Side-chain swaps in a minibinder against TerB

The target was the tellurite resistance protein TerB from Flavobacteriaceae.

Target sequence: MKPSQNTIISFYENLGKLFYAIAAADNVVEDVEFNVLKETVKNKWTKIDHIDDDFHSDAAYQIETVFDWLNNEGFSDSKTCYNEFIDFKREHPSLFTEETKSLIIQTATKIAASVADLNKSELMLVAKLSIEFKKTD

Starting binder sequence: GEEEQRRLLAEFARDANAFVDRLVAEGERRPEAALPDFLLQFVQRVGSDDDDFTERAVDIYLEATRRLRRLVREKRAQ

Co-folded model of the target and the binder:
């Protein structure tokens, strides 16, 4: 069954929440983390076939729009954003193909690895995410 | 069980250090890029919901990464 346009937009918005949660895991978001996200959206997320087949819109850019908004508002914490993403993933398992799961992990890893000092809090979230993706939906 | 998790972590530590030694010996240009997959493959394979287990695995990974950075720096100074 094809997802609705609203569900596709929600998918990208919830990815924005996820990547913000990872970048903000220690309450500090570095500019390099946002820049890595923007590059990955432009080069990878805009090219996902199954999600964006019916629309020639740039809906994938909602990922970085939501990330940037969360970073600027100051109301959102990492744990809440992560849990909201997990809730969305569990309610919409068909959106999370092996291709999208792989790209999500690649993106999360690039963000976590973009800072000069390795961040244990960010790595813990990436590890937990990878375990979550292994679970049967 | 706890004993199996301890065994898996000990094995991971040995494998991580062996991997670091290989990356240094081979002269890999960007050796830090290979380590994240090493951690993620391990935690996915075990699939534990135990946060303490995952944290121990992350600690081992971080120690291996610090060791890698030190060894690469020492080799390039020669």
């Amino acid at each position: 069954m094809k997802p609705s346009q609203n569900t596709i937009i929600s998918f990208y918005e919830n990815l924005g929440k996820l990547f913000y949660a990872i970048a903000a895991a220690d309450n500090v978001v570095e500019d390099v983390e946002f820049n890595v996200l923007k590059e990955t959206v432009k080069n990878k997320w805009t090219k996902i076939d199954h999600i964006d087949d019916d629309f020639h819109s740039d809906a994938a850019y909602q990922i970085e729009t939501v990330f940037d908004w969360l970073n600027n508002e100051g109301f959102s914490d990492s744990k809440t954003c992560y849990n909201e993403f997990i809730d969305f993933k569990r309610e919409h398992p068909s959106l999370f193909t092996e291709e999208t799961k792989s790209l999500i992990i690649q993106t999360a890893t690039k963000i976590a690895a973009s800072v000069a000092d390795l961040n244990k809090s960010e790595l813990m979230l990436v590890a937990k995410l990878s375990i979550e993706f292994k679970k049967t939906d | 069980g706890e004993e199996e998790q301890r065994r898996l972590l000990a094995e991971f530590a040995r494998d991580a250090n062996a991997f670091v030694d290989r990356l240094v010996a081979e002269g890999e240009r960007r050796p830090e890029a290979a380590l994240p997959d090493f951690l993620l493959q391990f935690v996915q394979r075990v699939g534990s919901d135990d946060d303490d287990f995952t944290e121990r695995a992350v600690d081992i990974y971080l120690e291996a990464t610090r060791r890698l950075r030190r060894l690469v720096r020492e080799k390039r100074a020669q």

All structures were modeled, and every effect on binding is a prediction drawn from them rather than a measurement.

The first mutant, L40R, was predicted to destabilize the complex, so the starting sequence remained the working design. Leu40, in binder helix 2, had rested against target Val126, whereas arginine lay against target Ile105. Binder Pro36 and Leu39 gained contacts while Val43, Gln44 and Arg69 lost some, suggesting that a long, charged side chain fitted this nonpolar spot poorly.

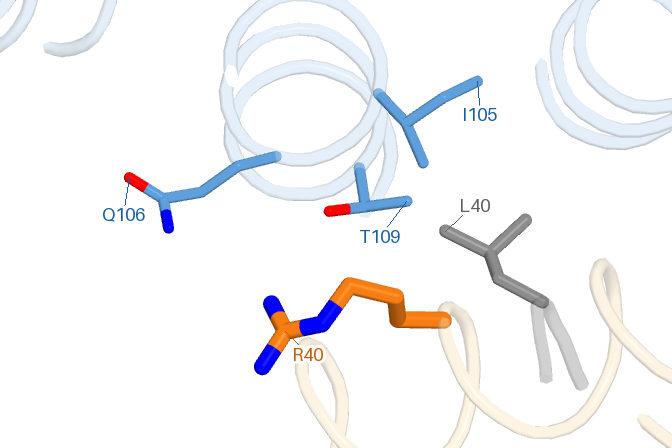
L40R near target Ile105, Gln106 and Thr109, with the old binder laid onto the new pose (old side chain gray, new orange, target residues blue). The close-ups each come from a single predicted structure, whose polar contacts are dashed; the description keeps to bonds found in a majority of the models.

R69H, in helix 3, was expected to leave affinity about the same and was not kept. Histidine gave up the arginine's contact with target Leu118, which therefore seemed to contribute little.

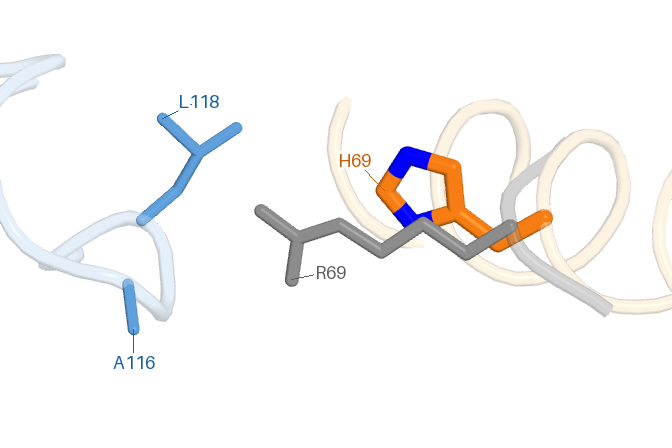
R69H beside target Ala116 and Leu118.

Together, the helix 3 swaps T54V, T65L and R69M were predicted to be harmless, but were not adopted. Binder Val54 and Leu65 met target Met124 and Leu118, respectively, as the threonines had, while Met69 made no lasting contact. Extra nonpolar character brought no evident net benefit.

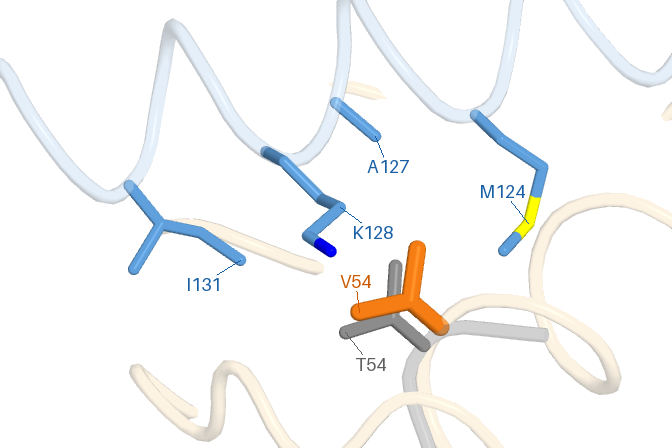
T54V among target Met124, Ala127, Lys128 and Ile131.

The mutant combining L40K, T54I and L62F was expected to reduce affinity sharply. In binder helix 3, Ile54 added target Lys128 and Ile131 to its partners and Phe62 added target Asn119, but Lys40 lost the leucine's packing against target Val126. A charge at position 40 may again have been costly, although the bulkier replacements could also have contributed.

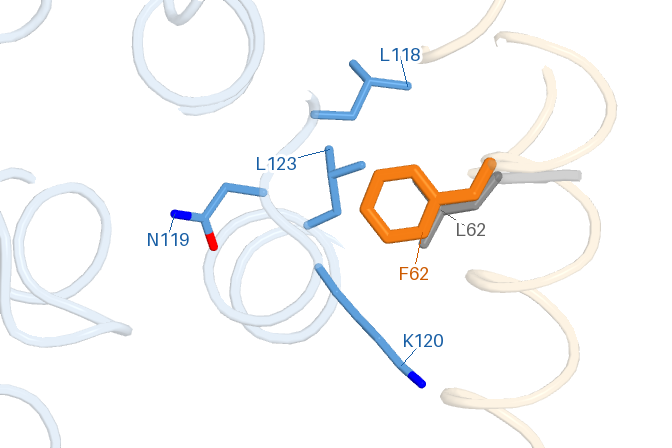
L62F with target Leu118, Asn119, Lys120 and Leu123.

Q44L, in helix 2, was predicted to be harmful. Leucine still touched target Ser130 and gained packing and a backbone hydrogen bond with target Lys134, but the glutamine's hydrogen bond to the Ser130 backbone disappeared. That polar link apparently mattered more than what replaced it.

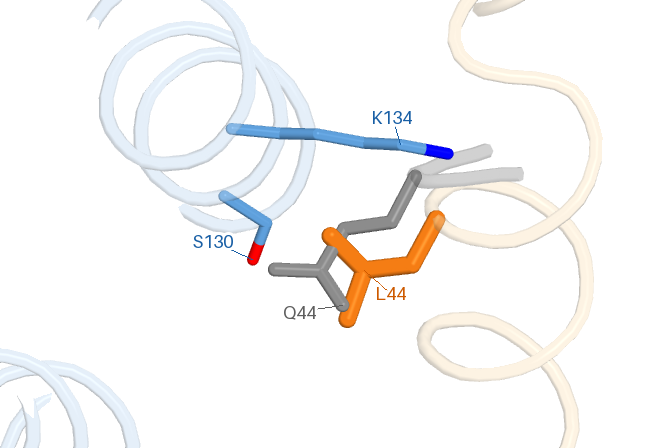
Q44L next to target Ser130 and Lys134.

The combination of Q44E, T65V and V72T was expected to enhance affinity, and it became the working design. Binder Glu44 hydrogen-bonded to target Ser130 and also lay against target Lys134, whose positive charge may suit a carboxylate. In binder helix 3, Val65 preserved the contact with target Leu118, and position 72 stayed off the interface. Glu44 was a plausible source of the gain, though it was not tested alone.

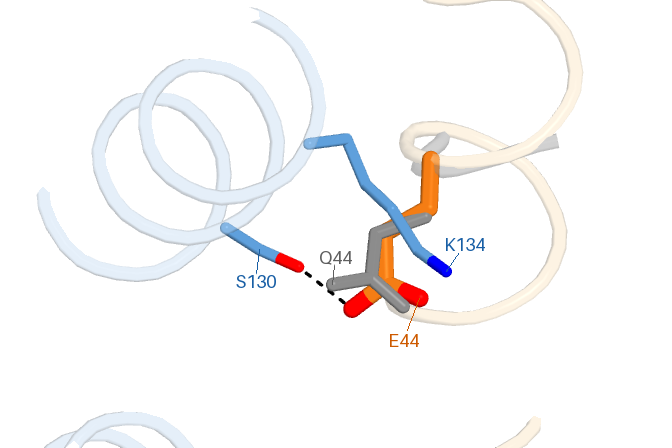
Q44E next to target Ser130 and Lys134.

G1S and E28D in the loops, with E32Q in helix 2, were predicted to be neutral and were left behind. None of these positions engaged the target steadily before or after the swaps.

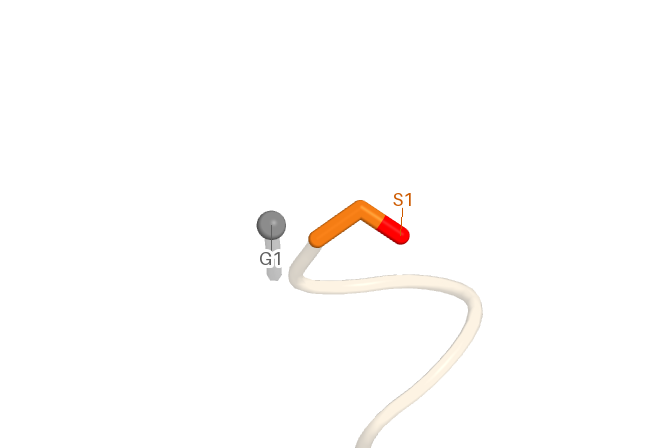
G1S, with no target residue near enough to draw.

With E44K, T54K and L62V, the complex was predicted to be strongly destabilized. Binder Lys44 lost target Ser130 and made only a backbone hydrogen bond to target Lys134, while the shorter Val62 held target Leu118 but no longer reached Lys120 or Leu123. Binder Lys54 touched target Met124 and Ala127, and the working design's salt bridge from Asp51 to target Lys128 vanished. Both thinner packing and added positive charge near the target's lysines probably played a part.

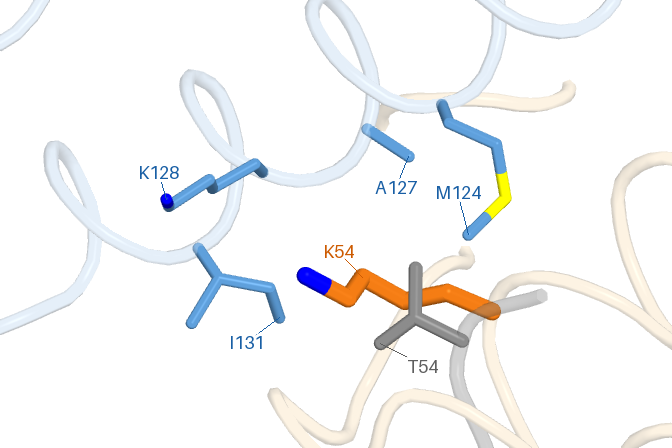
T54K among target Met124, Ala127, Lys128 and Ile131.

A large drop in affinity was expected from V43S, D49F and T54V. Val43 in binder helix 2 had nestled against target Ala127 and Ile131, but serine only grazed the surface, as did Val54. Phenylalanine at loop position 49 forfeited the salt bridge to target Lys135. The binder shifted, separating its Leu40 from target Val126 and its Glu44 from target Ser130. Since T54V had been tolerated in an earlier combination, the other swaps were the likelier causes.

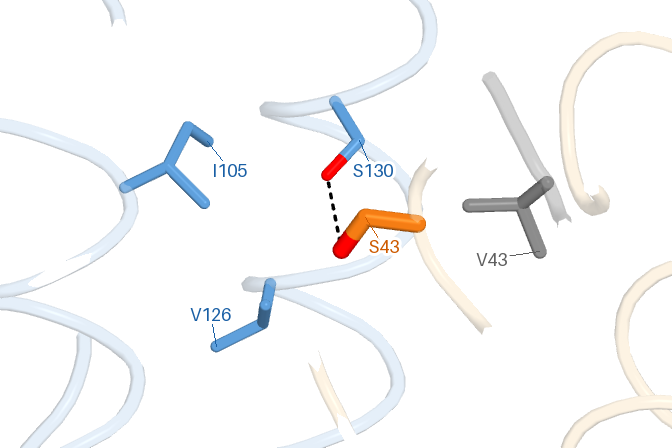
V43S near target Ile105, Val126 and Ser130, with the old binder laid onto the new pose.

The loop swap S48P was predicted to destabilize the complex. Serine and proline alike merely brushed target Ile131, while target Ala127 changed partners from binder Val43 to Leu40. These small changes did not clearly explain the result.

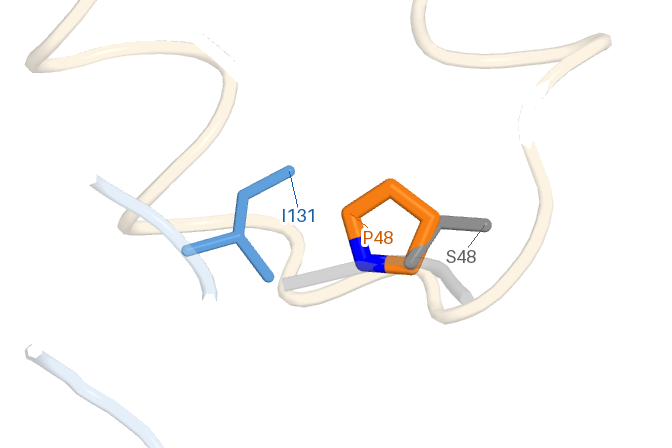
S48P beside target Ile131.

On its own, E32Q was predicted to be harmless, and the working design stayed as it was. Neither glutamate nor glutamine at this helix 2 position made a steady target contact.

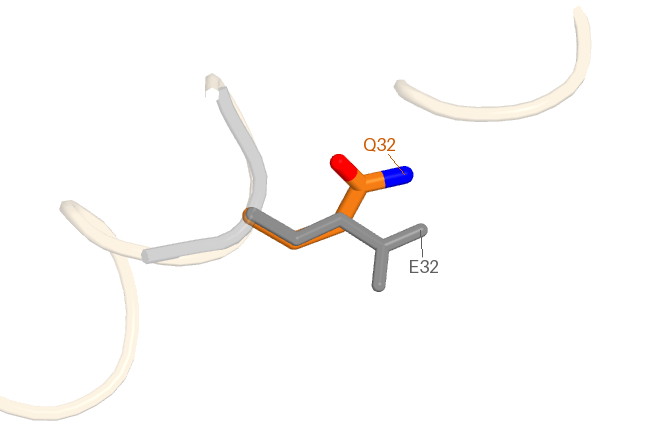
E32Q, with no target residue close enough to show.

The mutant carrying A25S, D37A and V43I was expected to reduce affinity. Binder positions 25 (helix 1) and 37 (helix 2) remained off the interface, and Ile43 kept the valine's partners, target Ala127 and Ile131. The salt bridge between binder Asp51 and target Lys128 was lost, however, perhaps because the larger isoleucine altered the fit.

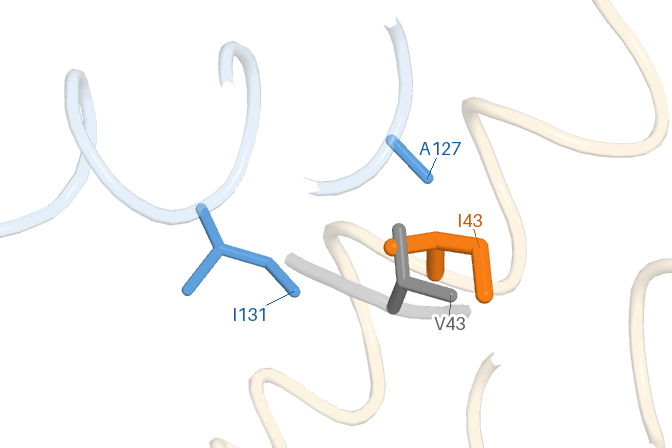
V43I with target Ala127 and Ile131.

V43M, D51Y and D59S were together predicted to be very harmful. Binder Met43 only skimmed target Ala127 and Ile131. In helix 3, Tyr51 traded the salt bridge with target Lys128 for packing against target Met124, and Ser59 offered target Lys120 a hydrogen bond in place of a salt bridge. Lost charge pairing and looser packing could each have contributed.

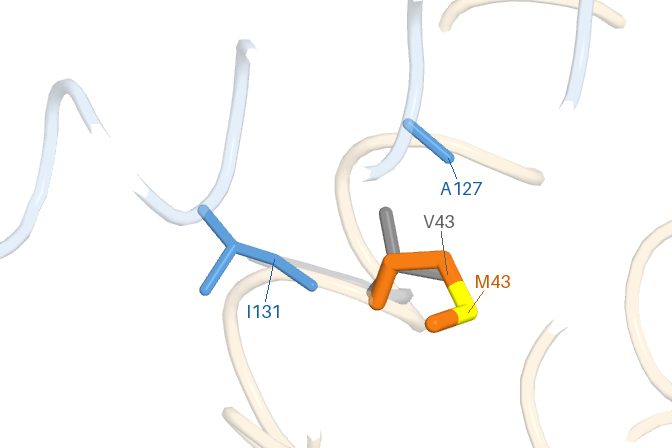
V43M with target Ala127 and Ile131.

E44I, E55L and R69A were expected to reduce affinity greatly. The binder could not be placed reliably, so its new contacts were unknown. The swaps removed Glu44, which had hydrogen-bonded to target Ser130, and Glu55 of helix 3, which had paired with target Lys120 and touched Met124. These losses seemed more important than that of Arg69, whose replacement had been tolerated before.

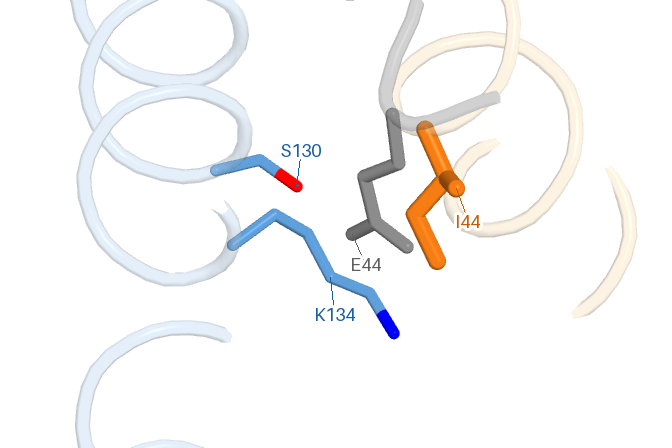
E44I near target Ser130 and Lys134, with the mutant laid onto the earlier design's pose.

The mutant with Q5E, P36M and S48P was predicted to stabilize the complex, and all three swaps entered the working design. In binder helix 2, Met36 retained the proline's contact with target Thr109 and extended to Leu123. Glu5 in helix 1 and Pro48 made no steady contact, and binder Val43 lost target Ala127. Because S48P alone had been unfavorable, methionine's longer nonpolar reach was the likeliest explanation, although no mutant isolated it.

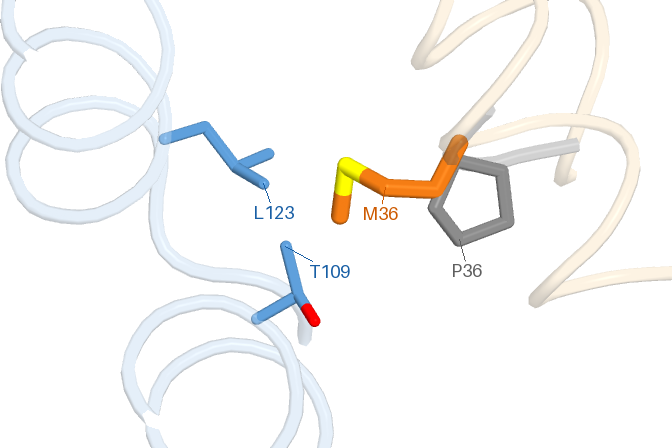
P36M with target Thr109 and Leu123.

G47Q, in the loop after helix 2, was predicted to be helpful and was kept. Where glycine had made no lasting contact, glutamine hydrogen-bonded to the backbone of target Ile131. Binder Pro48 also settled against that isoleucine, and Asp51 against target Lys128. These gains apparently outweighed the loss of the salt bridge from binder Asp49 to target Lys135.

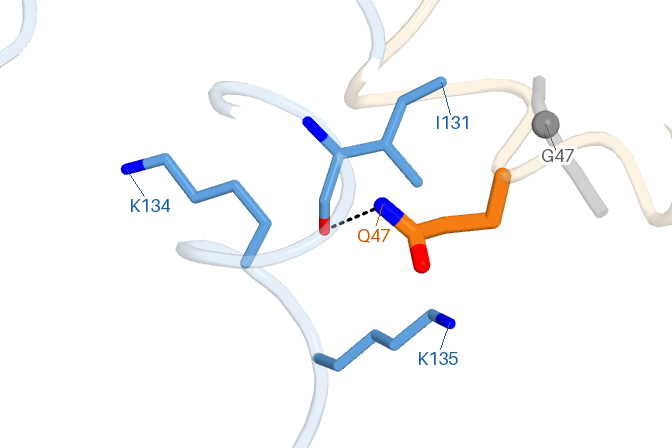
G47Q near target Ile131, Lys134 and Lys135.

This mutant was the best design overall, with a predicted affinity far above that of the start. It carried Q5E, P36M, Q44E, G47Q, S48P, T65V and V72T.

Final binder sequence: GEEEERRLLAEFARDANAFVDRLVAEGERRPEAALMDFLLQFVERVQPDDDDFTERAVDIYLEAVRRLRRLTREKRAQ

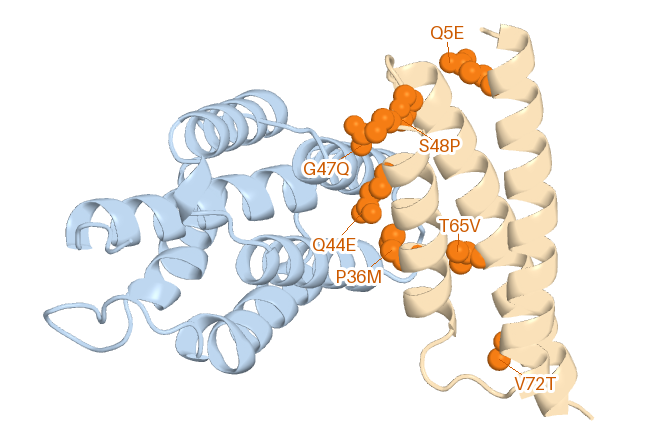
The whole final complex, with the target pale blue, the binder pale orange and side chains that differ from the start as orange spheres.

Overall, the predictions favored a binder that covered TerB's nonpolar surface with closely fitting side chains. From helix 2, Met36 met target Thr109 and Leu123, Leu40 met target Val126 and Ala127, and the compact Val43 met target Ile131. From helix 3, Thr54, Val58, Tyr61, Leu62 and Val65 together covered target Leu118, Leu123 and Met124. Around this patch, the favored design placed acids opposite target lysines, with binder Asp51 facing Lys128 and binder Glu55 and Asp59 facing Lys120. It also supplied hydrogen bonds from Glu44 to target Ser130 and from Gln47 to the backbone of target Ile131.

The predictions disfavored a positive charge at binder position 40 and a nonpolar residue at 44. On the less direct evidence of combined swaps, they also disfavored replacing Val43, shortening Leu62, placing lysine at 44 or 54, and removing the salt-bridging acids of helix 3. Binder position 69 and the noncontacting positions 1, 28 and 32 tolerated substitution but offered no predicted gain.